# Mutations in a nanobody designed against a Thermoactinomyces DUF302 protein

The target is a DUF302 domain-containing protein from Thermoactinomyces.

Target sequence: MYSYVVDVKGASTEQVLKRLEEKIAEHKFRLLWKYDISTKLFEQGIRFNQPYYILELSHADLTKQLLTEHPDCGFLLPAKCMVYWDQEKNTVRLGVLRLSELAKEVESERVKRIAGQLEKRLVEMVNQCTGEEMAS

Starting nanobody (the binder), numbered sequentially along the chain: QVQLQESGGGLVQAGGSLRLSCAASGSISSEYYYTWYRQAPGKQREWVATMYSEGVTYYASSVEGRFTLSRDNAKNTVYLQMNSLKPEDTAVYYCNLQQGGRDYWGQGTQVTVSS

Predicted starting complex, target first:
Amino acid sequence: MYSYVVDVKGASTEQVLKRLEEKIAEHKFRLLWKYDISTKLFEQGIRFNQPYYILELSHADLTKQLLTEHPDCGFLLPAKCMVYWDQEKNTVRLGVLRLSELAKEVESERVKRIAGQLEKRLVEMVNQCTGEEMAS
Amino acid sequence: QVQLQESGGGLVQAGGSLRLSCAASGSISSEYYYTWYRQAPGKQREWVATMYSEGVTYYASSVEGRFTLSRDNAKNTVYLQMNSLKPEDTAVYYCNLQQGGRDYWGQGTQVTVSS
Repeated sequence: MYSYVVDVKGASTEQVLKRLEEKIAEHKFRLLWKYDISTKLFEQGIRFNQPYYILELSHADLTKQLLTEHPDCGFLLPAKCMVYWDQEKNTVRLGVLRLSELAKEVESERVKRIAGQLEKRLVEMVNQCTGEEMAS
Repeated sequence: QVQLQESGGGLVQAGGSLRLSCAASGSISSEYYYTWYRQAPGKQREWVATMYSEGVTYYASSVEGRFTLSRDNAKNTVYLQMNSLKPEDTAVYYCNLQQGGRDYWGQGTQVTVSS
């Protein structure tokens, strides 16, 4: 699977974004860009009536390691997260792109290991945003 | 379409071991992931570990080195081997399966670690 996605129940998209931005800093990522899809499409005259955000993240050390090992790995970067409202499930969806899946295309075991390390950090970060109490 | 059943919980002394099982019934996709979560009373749900269909595993830093995921494909069952258990591992443990954009949850199994 190319993505890791979790449902966050009992929260708004804005609340999940706030949690994610806090966890980004705690996990030593840098938020490079936040792309508000519905707003940007509206600016172009296209209606898209649901909250949808794409975030681009950098981890400086792992970025250096990837590009030093294989410069064309720039196509795998920056790391991406998404946060959107799923109307059918009535829940916020929070996810990351699986860099280890994309790295299968690269003929380098070192690149695959570094991509896996970056993915591990992203997965842990995302799961820390899902701290809602479960009903018994 | 899919039903999950956790088992293997119980009471154990600190330093002990337990193996949790998550048995799936129904149609399992070729692409999926299993996730173990845990939740102590009055606390937020905590991610424990994830296993992808191709066998890649990830662990929360709090359990890495002590907990191990494994799988028996013939039985459609995922195992969480929990070693060196601590009182702070006490929680209800839940299995989650994600496939085809859908989540499936088990009912949970209680793990209690006494000091």

All structures and binding outcomes below are computational estimates, and none has been measured.

## Round 1

The binder mutation p.Asp103His replaces a CDR3 aspartate that lies close to the like charge of target Asp7. The mutant looks like a large improvement in predicted binding and becomes the parent sequence. The pose shifts, His103 hydrogen-bonds to the Asp7 backbone, and binder Gln98 settles against target Val6 and Asp7. Binder Glu54 also moves away from target Glu101. Relief of charge repulsion probably lets CDR3 approach this target strand.

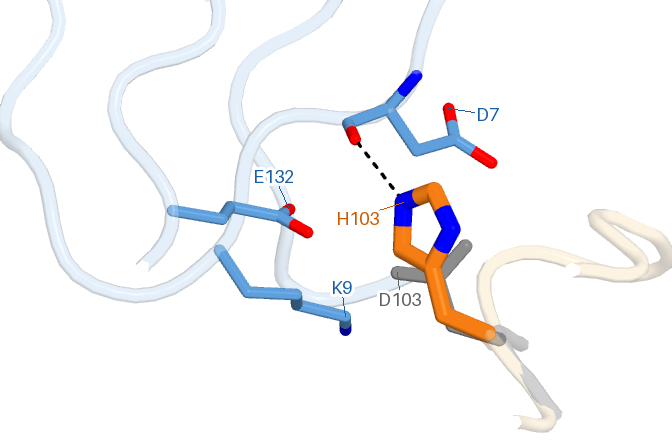
The p.Asp103His site, with the old side chain in gray, the new one in orange, and target Asp7, Lys9 and Glu132 in blue. Throughout, dashed lines are the polar contacts of just the one model drawn; the text goes by what most predictions agree on, which may be fewer bonds.

## Round 2

In CDR3, p.Gly101Gln adds a side chain to a residue whose backbone hydrogen-bonds to target Lys9. The variant is predicted to bind far worse than the parent sequence. Gln101 rests against target Lys89, the Lys9 bond disappears, and binder Gln98 loses contact with target Val5 and Val6. In this background, the loop may depend on glycine's small size or flexibility.

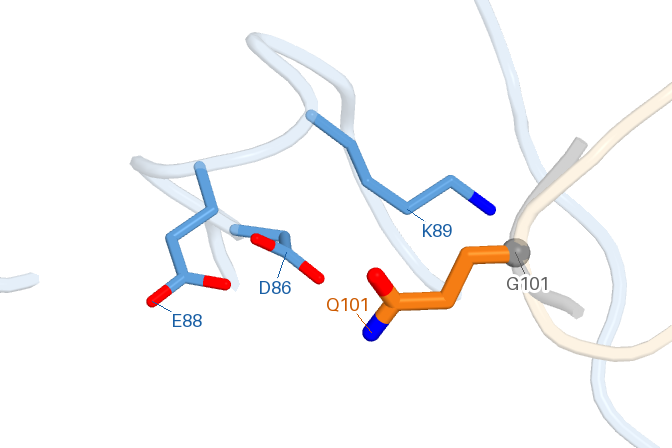
The p.Gly101Gln site with target Asp86, Glu88 and Lys89.

## Round 3

The mutations p.Gly101Tyr and p.Arg102Tyr replace the glycine bonded to target Lys9 and an arginine that grazes target Asp7. The pair counts as a large loss for predicted binding and is dropped. In a shifted pose, Tyr101 meets target Lys89, Tyr102 finds no stable partner, and binder Gln98 loses its bonds to the target backbone. Two bulky rings may distort CDR3, although their effects cannot be separated.

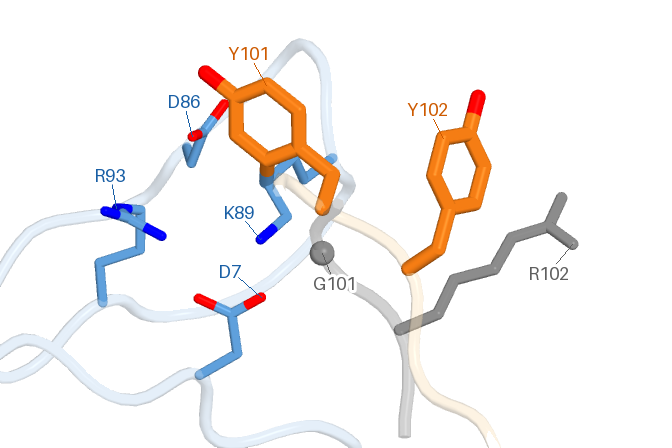
The p.Gly101Tyr and p.Arg102Tyr sites with target Asp7, Asp86, Lys89 and Arg93.

## Round 4

The CDR3 mutation p.Gln98Lys alters a residue that hydrogen-bonds to the backbone of target Val5 and Asp7 and lies against Val6 and Asp7. In the predictions, this is a large step backward. No reliable binding geometry emerges. A glutamine amide both donates and accepts hydrogen bonds, whereas lysine's charged tip only donates, which may suit this strand poorly.

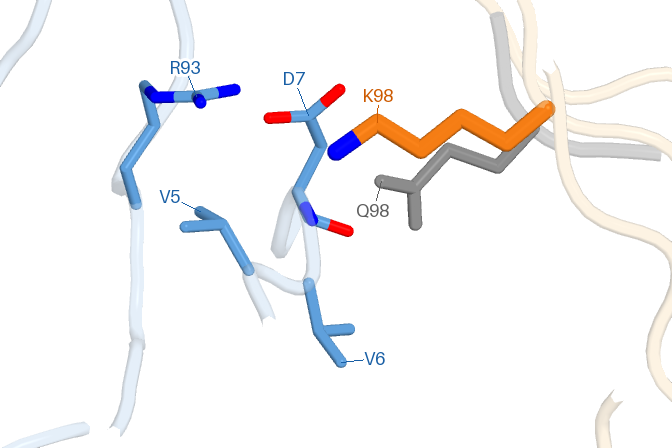
The p.Gln98Lys variant overlaid on the parent pose, with target Val5, Val6 and Asp7.

## Round 5

This round combines p.Glu31Asp in CDR1 with p.Tyr58Asn in CDR2. Glu31 only brushes target Met1, while Tyr58 contacts target Tyr4, Glu119 and Val123 and hydrogen-bonds to Arg98 and Glu119. The variant is expected to be a far weaker binder than the parent sequence, and it cannot be placed with confidence. Loss of the well-connected tyrosine is the likelier cause, but neither mutation is tested alone.

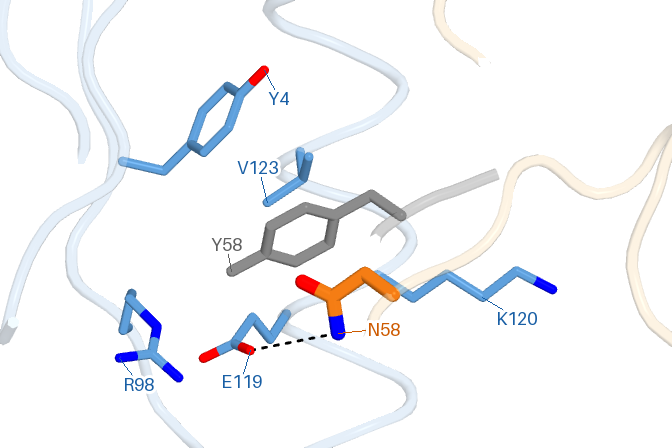
The p.Tyr58Asn site with target Tyr4, Arg98, Glu119 and Val123.

## Round 6

The mutations are p.Tyr33Asn, p.Val56Thr and p.Gly101Asp, one in each CDR. Tyr33 lies against target Tyr4 and Val5 and bonds to the Val5 backbone, Val56 grazes target Arg98, and Gly101 bonds to target Lys9. The set counts as a loss for predicted binding and is not kept.

The pose shifts, leaving Asn33 against target Met1 and Thr56 still marginal. Asp101 forms a salt bridge with target Lys89 and a backbone hydrogen bond to Arg93, but sits near the like charge of Asp86. Binder Tyr58 loses target Tyr4 and Arg98. The new polar contacts apparently fail to offset the lost aromatic packing.

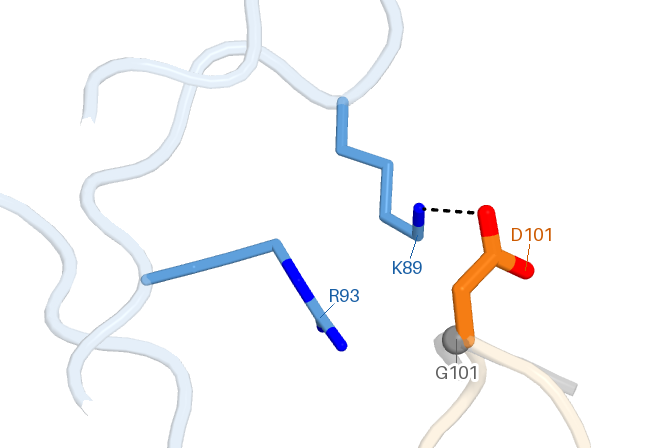
The p.Gly101Asp site with target Lys89 and Arg93.

## Round 7

Here p.Tyr33Met, p.Val56Glu and p.Gln98His are introduced together. Tyr33 and Gln98 hold the target strand from Tyr4 to Asp7, and Val56 lightly contacts target Arg98. The mutant looks like a major setback in predicted binding, with no dependable pose. Changing both strand-binding residues at once plausibly removes hydrogen bonds that align the nanobody.

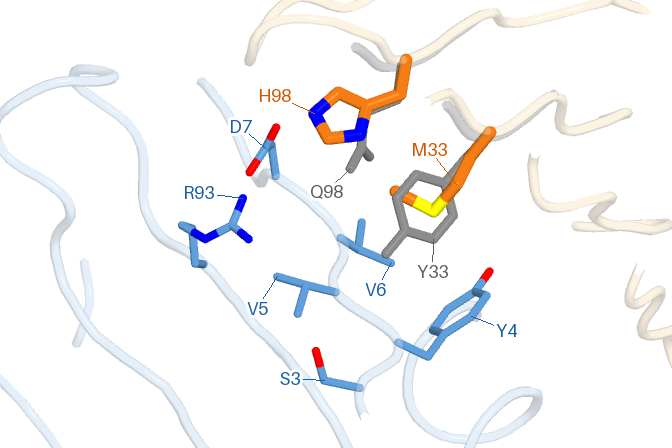
The p.Tyr33Met and p.Gln98His sites overlaid on the parent pose, with target Ser3 through Asp7 and Arg93.

## Round 8

The CDR2 mutations p.Val56Gly and p.Thr57Ala accompany the reversion p.His103Asp. Val56 skims target Arg98, Thr57 has no consistent partner, and His103 bonds to the backbone of target Asp7. The variant is modelled as a much poorer binder than the parent sequence, and its placement is uncertain. Renewed repulsion from Asp7 would agree with round 1, and the smaller residues may also loosen CDR2.

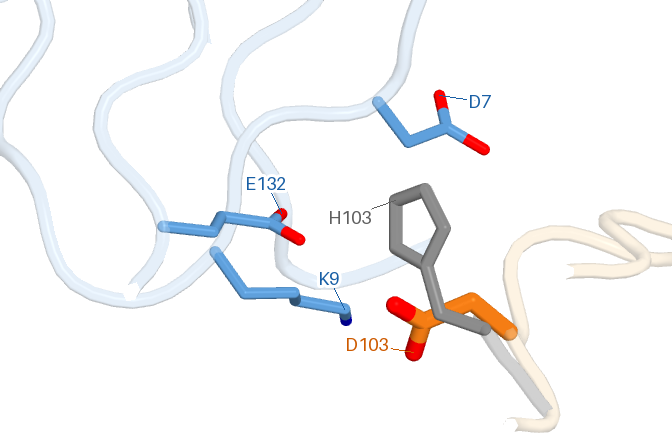
The p.His103Asp site overlaid on the parent pose, with target Asp7, Lys9 and Glu132.

## Round 9

The mutations p.Tyr33Phe, p.Tyr58Asp and p.His103Tyr alter the hydrogen-bonding partners of target Val5, of Arg98 and Glu119, and of Asp7, respectively. The combination ranks as a heavy loss for predicted binding and yields no trustworthy complex. Phe33 lacks a hydroxyl, and Asp58 would bring negative charge toward target Glu119. Either could be harmful, but no single mutation can be blamed.

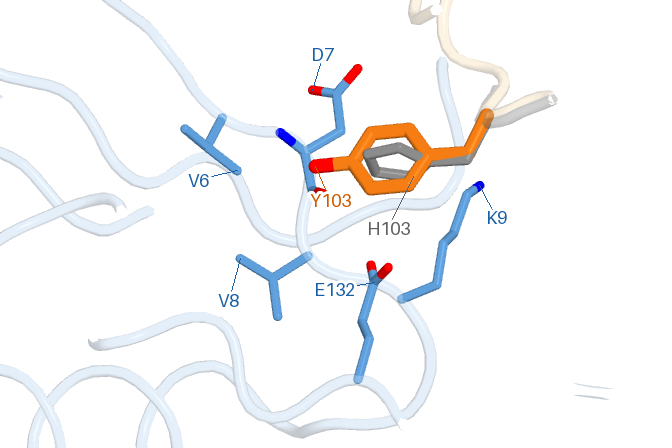
The p.His103Tyr site overlaid on the parent pose, with target Val6 through Lys9 and Glu132.

## Round 10

The mutation p.Tyr58Phe removes only the hydroxyl from the residue that bonds to target Arg98 and Glu119. The mutant looks like a step backward in computed binding and is set aside. Phe58 still lies against target Tyr4, Glu119 and Val123, but both hydrogen bonds are gone, and binder Gln98 loses target Val5 and Val6. The ring thus appears to supply the packing, while the hydroxyl adds useful polar anchoring.

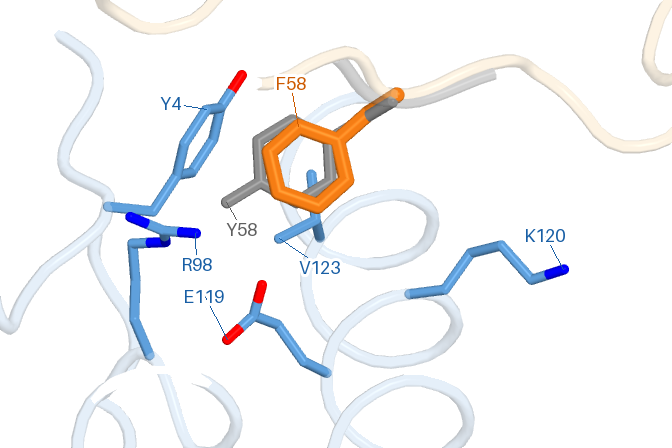
The p.Tyr58Phe site with target Tyr4, Arg98, Glu119 and Val123.

## Round 11

This round pairs p.Glu31Asp with p.His103Asp. Glu31 sits at the fringe of target Met1, and His103 bonds to the backbone of target Asp7. The variant is predicted to bind less well than the parent sequence. Asp31 remains marginal, while Asp103 gives up the Asp7 bond and merely brushes target Lys9. Binder Gln98 again loses target Val5 and Val6, consistent with an acid at position 103 pushing CDR3 off the strand.

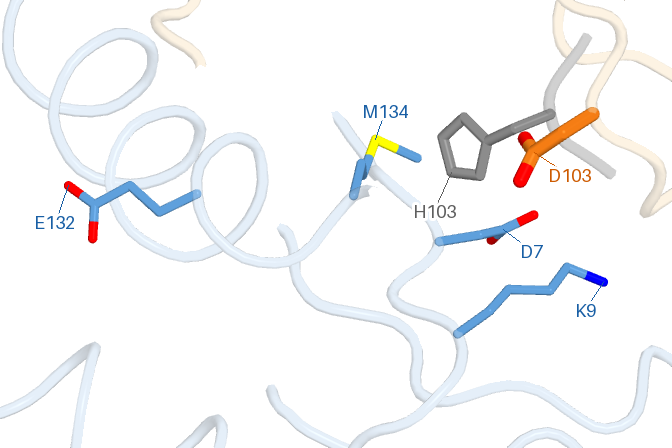
The p.His103Asp site with target Asp7, Lys9, Glu132 and Met134.

## Round 12

In CDR1, p.Tyr33Val replaces the tyrosine that covers target Tyr4 and Val5 and bonds to the Val5 backbone. The mutation amounts to a large loss for predicted binding, and no convincing pose is found. This single change shows the importance of position 33, where a short, branched side chain probably cannot match tyrosine's reach or hydrogen bonding.

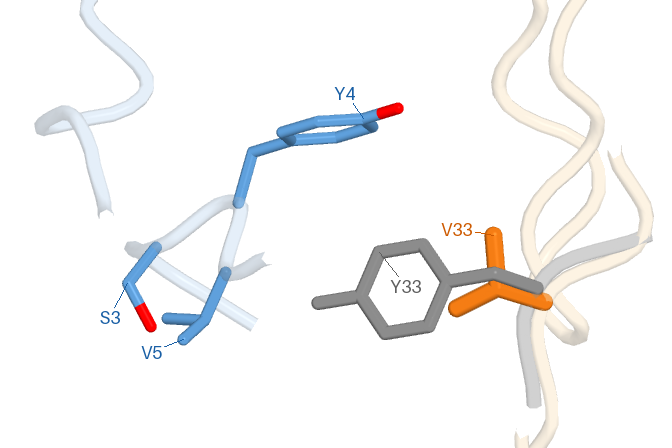
The p.Tyr33Val variant overlaid on the parent pose, with target Ser3, Tyr4 and Val5.

## Round 13

The mutations p.Val56Trp and p.Gly101Ala enlarge a residue at the edge of target Arg98 and the glycine bonded to target Lys9. Predicted binding takes a large step backward. Without a reliable pose, contacts cannot explain the result, although crowding by tryptophan or an altered CDR3 conformation is possible.

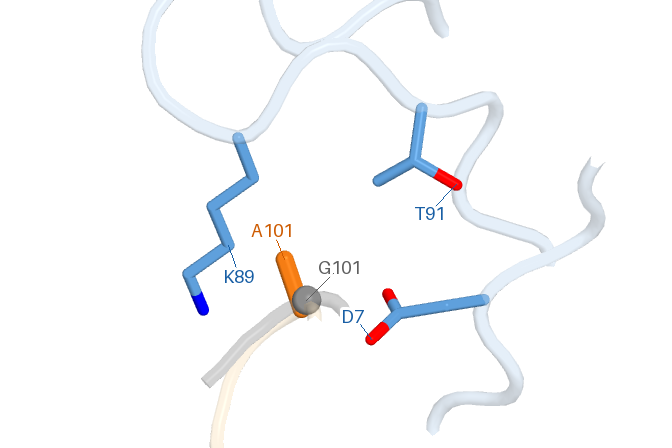
The p.Gly101Ala site overlaid on the parent pose, with target Asp7, Lys89 and Thr91.

## Round 14

The mutation p.Tyr58Pro replaces the CDR2 side chain that spans target Tyr4, Arg98, Glu119 and Val123. The variant is computed to bind far more weakly than the parent sequence and has no well-defined placement. Proline lacks both the aromatic ring and the hydroxyl and constrains the backbone, which may explain why it fares worse than phenylalanine.

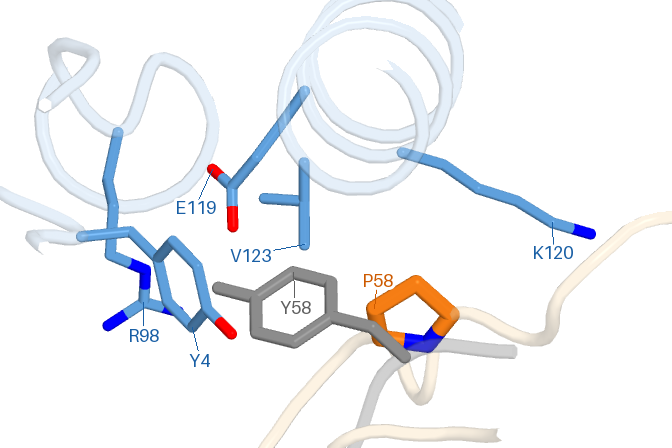
The p.Tyr58Pro site with target Tyr4, Arg98, Glu119 and Val123.

## Round 15

Here p.Glu31Lys in CDR1 joins p.Tyr52Leu in CDR2. Glu31 grazes target Met1, and Tyr52 rests against target Met1 and Arg98. The pair counts as a gain for predicted binding, and both mutations enter the parent sequence.

Lys31 has no persistent contact, whereas Leu52 keeps both partners and adds target Tyr4. Binder Tyr33 now reaches Met1, and binder Glu54 gains a bond to the Met1 backbone and a salt bridge with Arg98, although binder Gln98 loses strand contacts. The smaller leucine may let CDR2 sit closer, but a contribution from the charge reversal cannot be excluded.

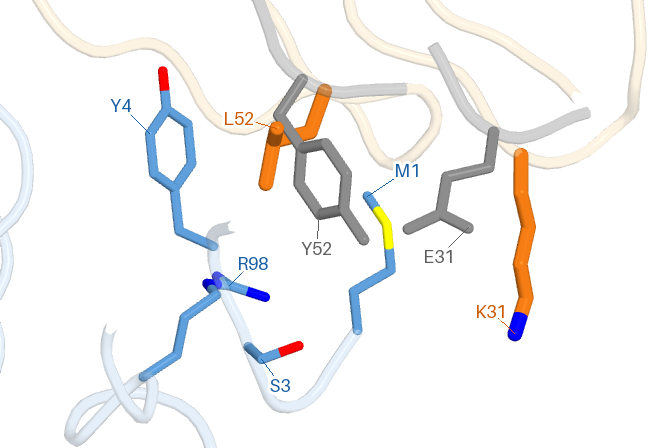
The p.Tyr52Leu and p.Glu31Lys sites with target Met1, Ser3, Tyr4 and Arg98.

## Round 16

The mutations are p.Tyr34Arg in CDR1 and p.Gly101Gln and p.His103Tyr in CDR3. In the current parent sequence, Tyr34 has no stable target contact, Gly101 skims target Lys89, and His103 hydrogen-bonds to target Asp7. The mutant looks like an improvement in predicted binding, and all three mutations are kept.

Arg34 remains without a steady partner. Gln101 hydrogen-bonds to target Asp7 and Asp86 and lies against Lys89 and Arg93. Tyr103 rests on Asp7 and bonds to its backbone, and binder Gln98 regains its bond to target Val5, while binder Thr50 loses target Tyr4. The contrast with round 2 suggests that Gln101 depends on its surroundings, perhaps on Tyr103 or on Gly101 no longer having a bond to target Lys9 to lose.

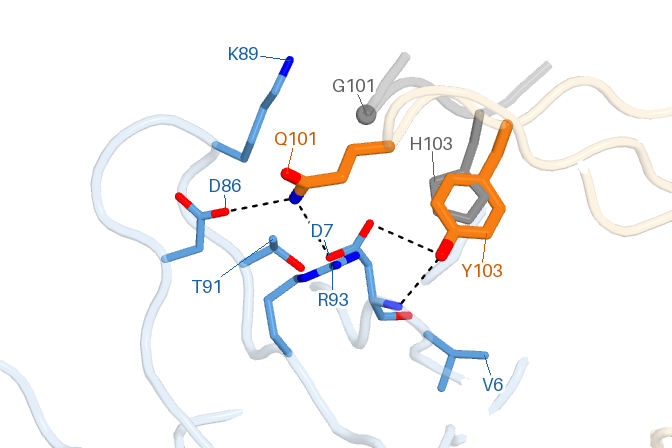
The p.Gly101Gln and p.His103Tyr sites with target Asp7, Asp86, Lys89 and Arg93.

## Final design and target preferences

The best design is that of round 16, which is predicted to bind far better than the starting nanobody, with a confidently modelled interface. Relative to the start, it carries p.Glu31Lys, p.Tyr34Arg, p.Tyr52Leu, p.Gly101Gln and p.Asp103Tyr.

Final sequence: QVQLQESGGGLVQAGGSLRLSCAASGSISSKYYRTWYRQAPGKQREWVATMLSEGVTYYASSVEGRFTLSRDNAKNTVYLQMNSLKPEDTAVYYCNLQQGQRYYWGQGTQVTVSS

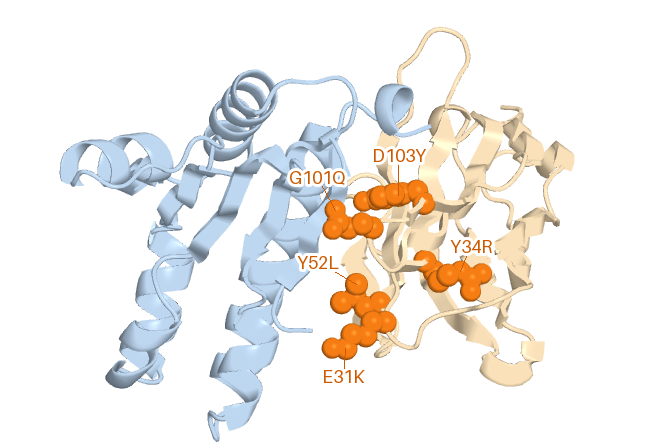
The final complex, with the target in pale blue, the binder in pale orange, and side chains that differ from the start as orange spheres.

The predictions favor a binder that follows the target strand from Tyr4 to Asp7 and hydrogen-bonds to its backbone, using tyrosine at position 33, glutamine at 98, and histidine or tyrosine at 103. Binder Tyr58 provides a second anchor, with its ring against the target helix bearing Glu119 and Val123 and its hydroxyl bonded to target Arg98 and Glu119. Framework residues Trp47 and Ser61 contact the same helix but are never varied.

Leucine at binder position 52 appears to suit the patch formed by target Met1, Tyr4 and Arg98, and a neutral amide at 101 can bridge target Asp7 and Asp86. Both are favored only in combination with other mutations, as are binder Lys31 and Arg34. The predictions disfavor aspartate at 103, lysine at 98, small side chains at 33, loss of the ring or hydroxyl at 58, and replacement of Gly101 while its backbone still bonds to target Lys9.